The starting design was an 86-residue helical minibinder that laid its second and third helices against an HTH iclR-type domain-containing protein.

Target: MSSEDKYTSEQVQRVLRVLLALAGNEFRGMLLKEVATAADCTESNALRALENLRTAGLAERNTHDDKRWQLGPRLVQVAFAFDSALQRAQRDLDERRQRFTRNPN

Starting design: SESEEEEIAELQKEVKKALKELMKIVKKLIKKFEEEGDDKSIDTFKRLLRMLERMESKVDQVEDKEVLEAAEEFVEILMKLLKEVN

Predicted structure:
Amino acid sequence: MSSEDKYTSEQVQRVLRVLLALAGNEFRGMLLKEVATAADCTESNALRALENLRTAGLAERNTHDDKRWQLGPRLVQVAFAFDSALQRAQRDLDERRQRFTRNPN
Amino acid sequence: SESEEEEIAELQKEVKKALKELMKIVKKLIKKFEEEGDDKSIDTFKRLLRMLERMESKVDQVEDKEVLEAAEEFVEILMKLLKEVN
């Protein structure tokens, strides 16, 4: 693997780790420092990955706390519909939400 | 309607096909990184693979056209990203 290919691979993998981290923390969103820790990279590199994801519509700033980042709204819909690993990470809050968001109609 | 049901079934089929294709790419990357001894990359791609496998297992239960379209777009974005890792 050439050094250019290695650099590109590291950038893509960082974006993937950031995406996976956001998928596990959509309730409150994540602070930049928390994203960097979860993605095992610097805050500067985490921010660059988040901005790339935001441009692609895959991430956004939290509407209630603009210091926090979360999955873009379309990805949140996919995560809930497909019962992904994201759903398992939300279990503590899901018990509460099941009581309020379930509509028996 | 019959037409909407046909569209949803076609979208489900397309999403499953795209997921299987992406999982094939991810499995090849895991094997590559295992040969290189790159534990961090192996962990990252195994986490991704688990997510994709769960999505594939649930596709037939998803009947929301907009969700299926979003899932297909997500899979296509990931495939484009991963072509740069190869």

Binder Phe45, Leu48 and Phe74 covered the target's Leu16 and Leu19, while binder Met55, Val59, Val62 and Val67 gathered around target Phe82. Salt bridges tied binder Lys40, Lys58 and Glu73 to target Asp40, Asp83 and Arg74, respectively. All structures and binding effects described here are computational predictions, with no experimental measurement behind them. Each variant changed the binder alone and was compared with the parent, the best design up to that point.

F45V+A70D was predicted to be strongly deleterious. On helix 2, Phe45 had packed against target Gln13 and Leu16, whereas valine only grazed Leu16. Asp70 on helix 3 added a salt bridge to target Arg74, but this evidently could not offset the variant's costs, perhaps including that lost packing.

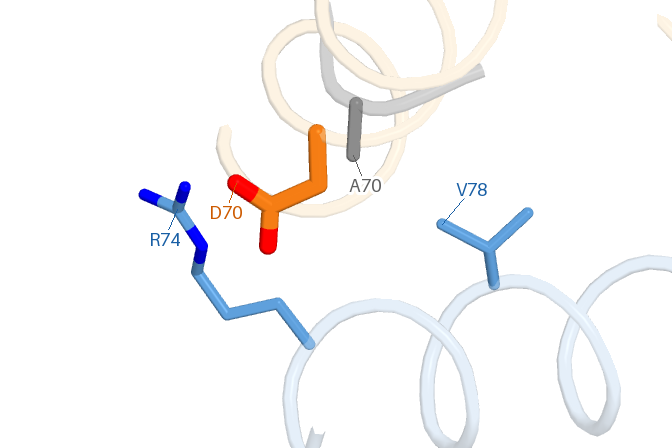
A70D beside target Arg74 and Val78, with the old side chain gray, the new one orange and target residues blue. In every panel, a dashed line is a polar contact in that particular model; the text goes by what most predictions agree on, which may be fewer bonds.

For R47E+L48R+L78K, the prediction was also strongly deleterious, and no reliable pose emerged. Arg47 and Leu48 on helix 2 had rested on target Leu20 and Leu16, and Leu78 on helix 3 had brushed target Leu16 and Leu19. Putting new charges against these leucines probably carried a heavy desolvation cost.

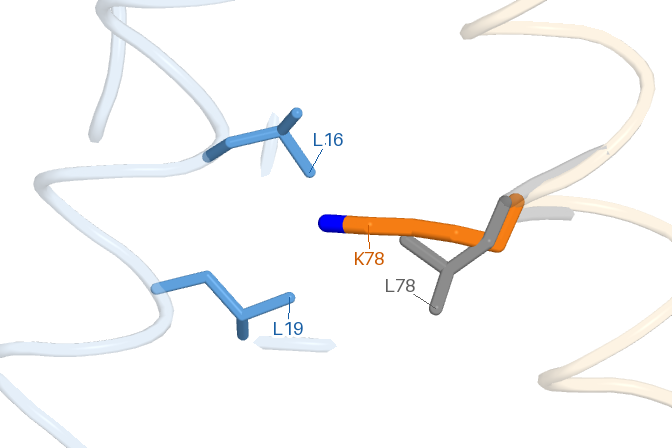
L78K near target Leu16 and Leu19, with the variant laid onto the parent's pose.

F45Y+R47V+L68V was predicted to be deleterious. Tyr45 kept the phenylalanine's partners, but Val47 met target Ala89 instead of Leu20, and binder Lys40 lost a backbone hydrogen bond to target Asp40. Position 68 on helix 3 made no lasting contact either way. Uncovering Leu20 may have contributed.

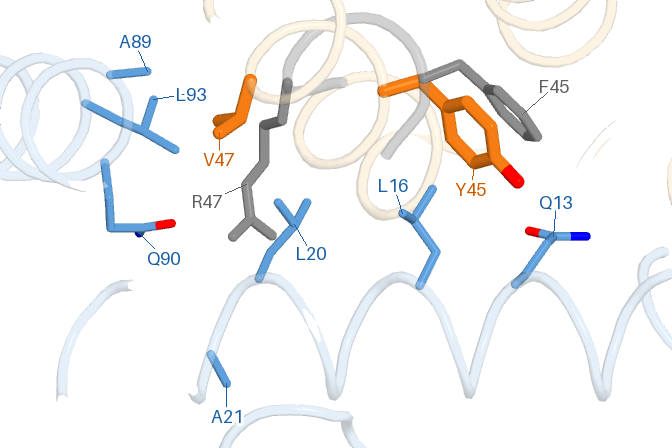
F45Y and R47V with target Gln13, Leu16, Leu20, Ala21 and Ala89.

Q61Y+V67I was predicted to be beneficial and became the parent. Gln61 on helix 2 had lacked a stable partner, while tyrosine lay against target Ala85 and Ala89, whose small side chains leave room for a ring. On helix 3, Ile67 kept the valine's contacts with target Val78, Ala81 and Phe82 and also reached Gln77. Both changes plausibly buried more surface, although binder Ala71 slipped off Val78.

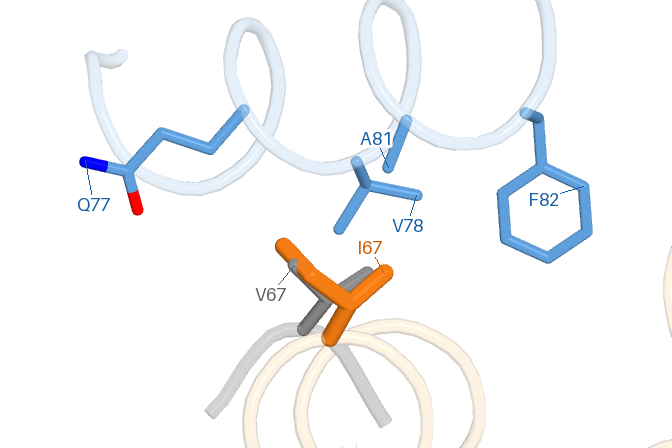
V67I among target Gln77, Val78, Ala81 and Phe82.

The helix 2 combination K40R+L48V+K58A was predicted to be beneficial and was carried forward as the new parent. Arg40 kept the salt bridge to target Asp40, shedding the lysine's other contacts there and its closeness to the like-charged target Arg17. Val48 held target Leu16 but released Leu20. Ala58 gave up target Phe82 and the Asp83 salt bridge, sitting instead against Ala85 and Leu86. Binder Arg54 now reached target Leu86 and Tyr61 hydrogen-bonded to target Asp92, so the helix may have settled closer, though no single change can be credited.

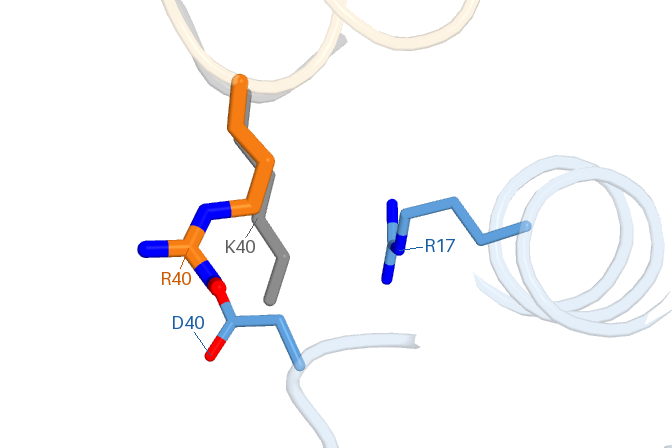
K40R with target Arg17 and Asp40.

E7L+R47Q+V85A came out as deleterious in the prediction. Position 7 on helix 1 stayed off the interface, and Gln47 still covered target Leu20. The visible loss was at the end of helix 3, where Val85 had packed on target Val12 and the shorter alanine merely skimmed Thr8.

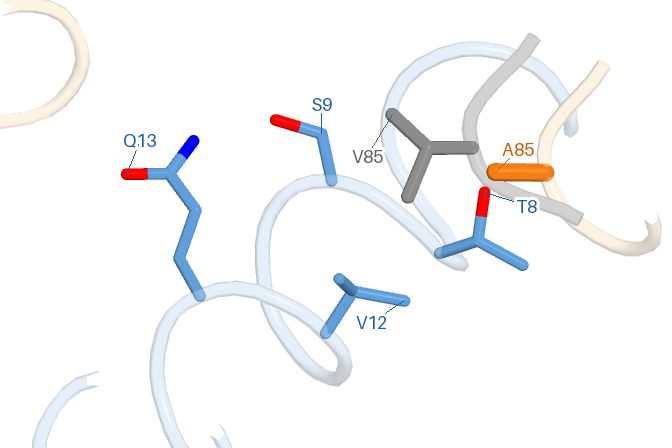
V85A near target Thr8, Ser9, Val12 and Gln13.

R47V+E69I+A71H was predicted to be strongly deleterious, leaving no dependable model of the complex. In the parent, Arg47 covered target Leu20, while on helix 3 Glu69 lightly touched target Arg74 and Ala71 sat against Phe82. A histidine may not fit where that methyl group did, but the other changes could share the blame.

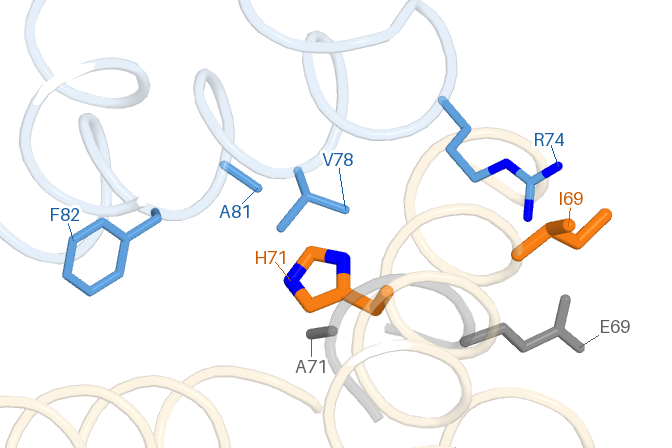
A71H and E69I with target Arg74, Val78, Ala81 and Phe82.

The predicted effect of K24A+F33E+S41G was neutral, so the parent stayed. On helix 1, position 24 had no lasting target contact and position 33 remained marginal. Gly41 on helix 2 lost the serine's hydrogen bond to target Gln13, suggesting that this bond was dispensable, although binder Phe74 also gained target Leu58.

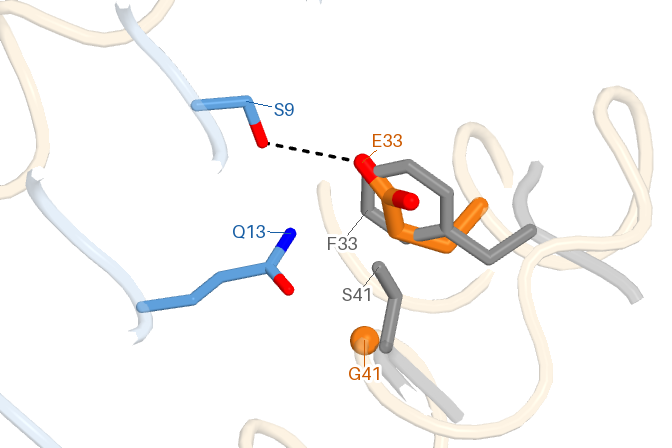
F33E and S41G near target Ser9 and Gln13.

T44I+V85H was predicted to be strongly deleterious. Thr44 on helix 2 had both packed on and hydrogen-bonded to target Arg17, and isoleucine, lacking a hydroxyl, could only pack. His85 reached target Thr8 as well as Val12 but put a polar ring against a hydrophobic partner. Binder Ile77 also left target Leu58.

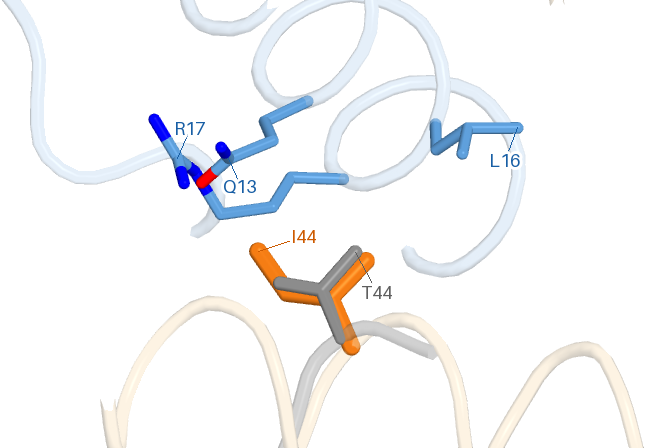
T44I beside target Gln13, Leu16 and Arg17.

With V59F+Y61F+I67V, the predicted effect was deleterious. Phe59 on helix 2 touched target Phe82 less than the valine had, despite its size. Phe61 stayed on target Ala85 and Ala89 but lost the hydrogen bond to Asp92 and the packing on Asp92 and Arg88. Val67 no longer reached target Val78. Each change thinned its own contacts, so the cost may have been shared.

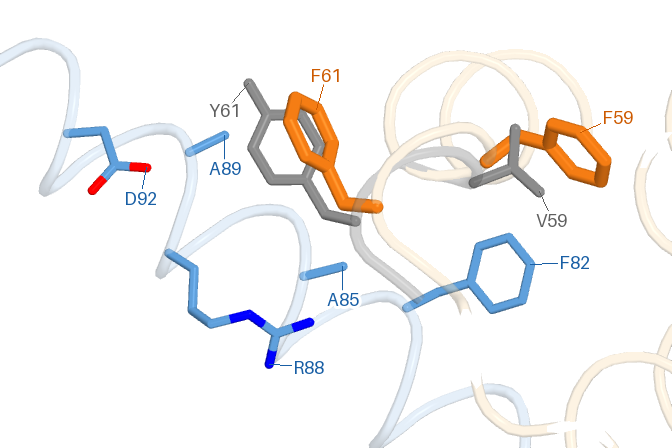
Y61F and V59F with target Phe82, Ala85, Arg88, Ala89 and Asp92.

F45L+R47K+A71P was predicted to be strongly deleterious and could not be placed with confidence. The replaced residues had contacted target Gln13 and Leu16, Leu20, and Phe82, respectively. The first two changes were fairly conservative, whereas proline removes a backbone hydrogen bond within helix 3, making it the likeliest suspect.

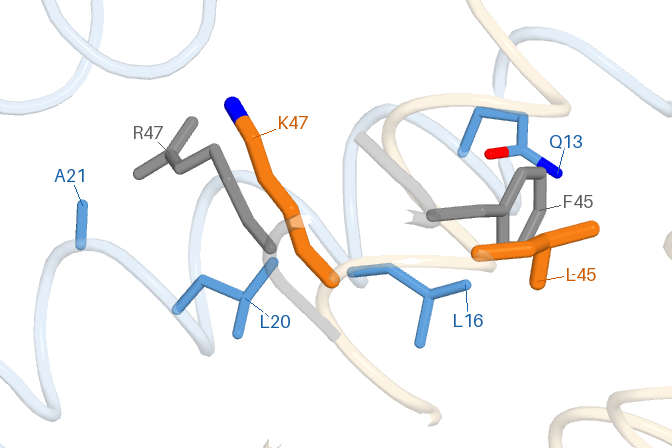
F45L and R47K near target Gln13, Leu16, Leu20 and Ala21.

M55I+Y61N+L81I was predicted to be deleterious too. Ile55 on helix 2 and Ile81 on helix 3 preserved the contacts with target Phe82 and Val12. Asn61 kept target Ala85 and a backbone hydrogen bond to Arg88 but fell short of Ala89 and Asp92, pointing to the tyrosine's reach as the main loss.

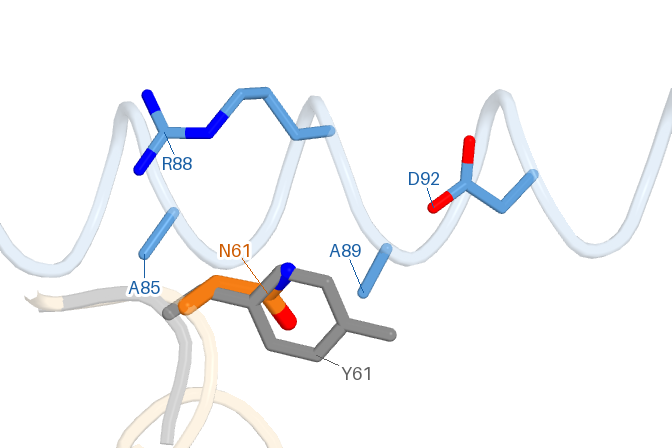
Y61N with target Ala85, Arg88, Ala89 and Asp92.

The prediction for A58R+E73V+E84L was strongly deleterious, with no credible pose. Arginine probably crowded the space that Ala58 filled against target Ala85 and Leu86. On helix 3, Val73 could not replace the glutamate's salt bridge to target Arg74, while Glu84 had only skirted target Thr8 and Val12.

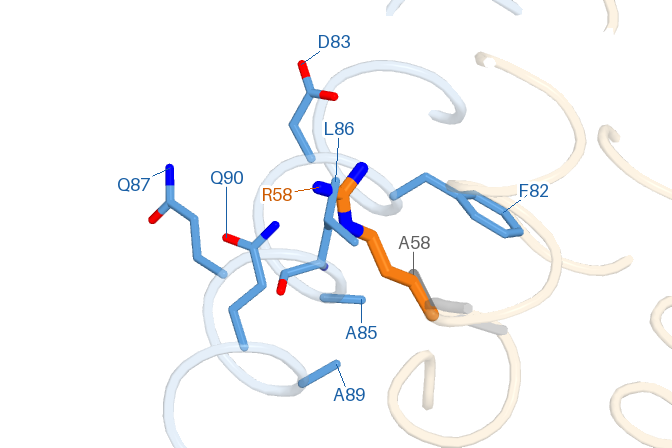
A58R near target Phe82, Asp83, Ala85 and Leu86, with the variant laid onto the parent's pose.

T44S+V62I+E84L was likewise predicted to be strongly deleterious. Ser44 lost the threonine's hold on target Arg17, and Leu84 remained peripheral. Ile62, in the loop after helix 2, added target Ala85 to Phe82, and binder Phe74 gained partners. However, binder Arg47, Val48 and Ile67 came off target Leu20, Leu16 and Phe82, as if the binder had shifted away from its anchors.

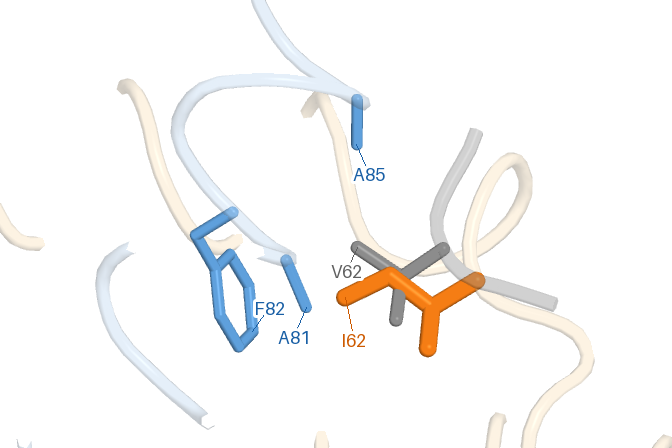
V62I beside target Ala81, Phe82 and Ala85.

F45Y+E69P+F74L was predicted to be deleterious. Tyr45 again preserved its contacts, while Pro69 lost the faint touch on target Arg74 and may have strained helix 3. Further along that helix, Phe74 had spanned target Leu19 and Leu75, whereas leucine traded Leu19 for Val78. Binder Ile77 lost target Leu58, and a new salt bridge from binder Arg54 to target Asp83 did not rescue the variant.

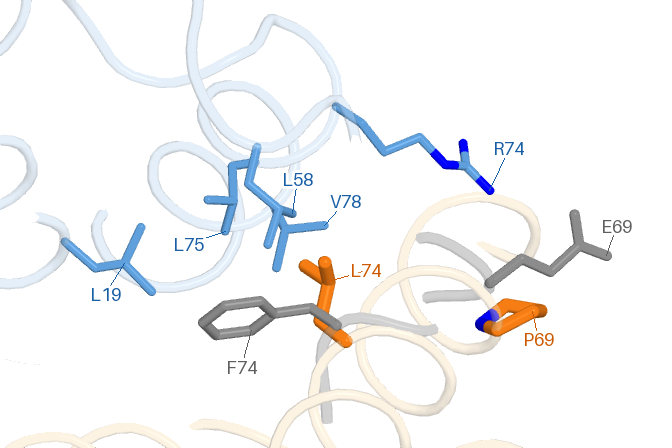
F74L and E69P with target Leu19, Leu58, Arg74, Leu75 and Val78.

E36L+R50A was predicted to be neutral and was not kept. Neither position 36 on helix 1 nor position 50 on helix 2 engaged the target consistently, before or after, which probably explains the indifference.

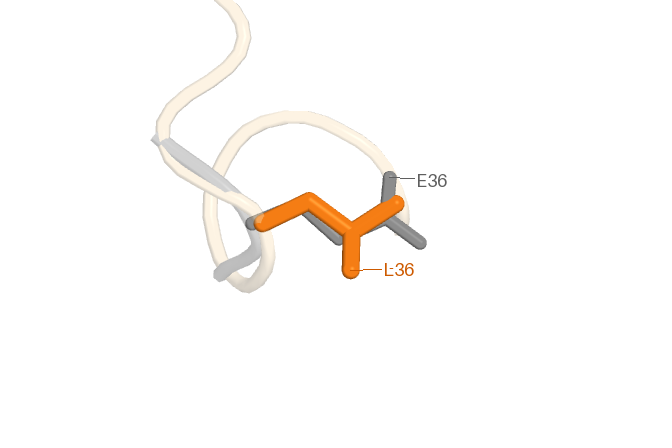
E36L, with no target residue close enough to be drawn.

For F33Y+F45L+E69H, the predicted effect was neutral, and the parent was retained. Tyr33 gained a hydrogen bond to target Ser9, and His69 stayed marginal at target Arg74. Leu45 only grazed target Gln13 and Leu16, but binder Ser41 and Thr44 now packed on them, perhaps compensating. Leucine at 45 was therefore tolerable, at least in this company.

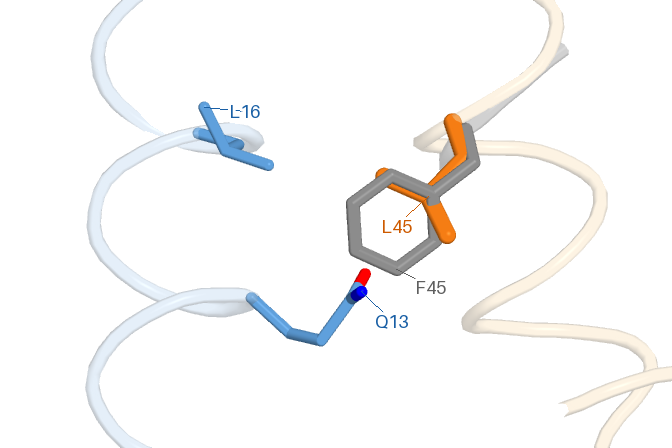
F45L near target Gln13 and Leu16.

The best design overall carried K40R+L48V+K58A+Q61Y+V67I. It was predicted to be a large improvement on the start, with a confidently modelled interface.

Final design: SESEEEEIAELQKEVKKALKELMKIVKKLIKKFEEEGDDRSIDTFKRVLRMLERMESAVDYVEDKEILEAAEEFVEILMKLLKEVN

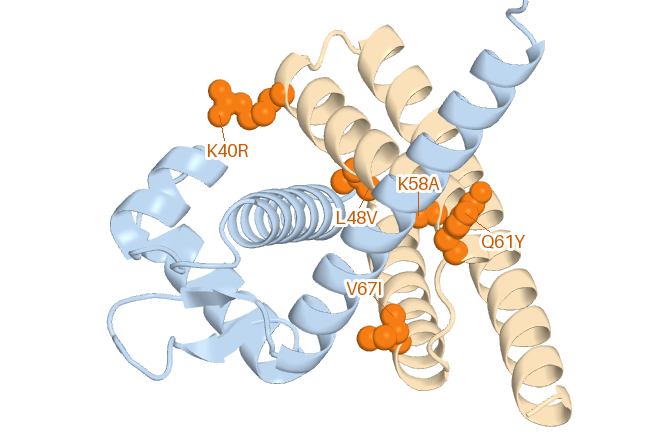
The final complex, target pale blue and binder pale orange, with side chains that differ from the start as orange spheres.

Because changes always came in groups, the lessons for individual positions are inferences. The predictions favored continuous nonpolar cover of two target surfaces. Target Val12, Leu16, Leu19 and Leu20 were served by binder Phe45, Val48, Phe74, Leu81, Val85 and the long side chain of Arg47, every replacement of which fell in a deleterious variant. Target Phe82 and its neighbors were enclosed by binder Met55, Val59, Val62 and Ile67, with small alanines at 58 and 71 and a tyrosine at 61 stretching across target Ala85 and Ala89 to Asp92. At the rim, the favored design paired binder Arg40 with target Asp40, Thr44 with target Arg17, and Glu73 with target Arg74.

The predictions argued against new charges facing the leucine patch, bulky residues at 58 or 71, prolines in helix 3, and replacing Thr44, Tyr61 or Val85. An extra salt bridge was not enough to rescue a variant that also lost packing on this largely hydrophobic site.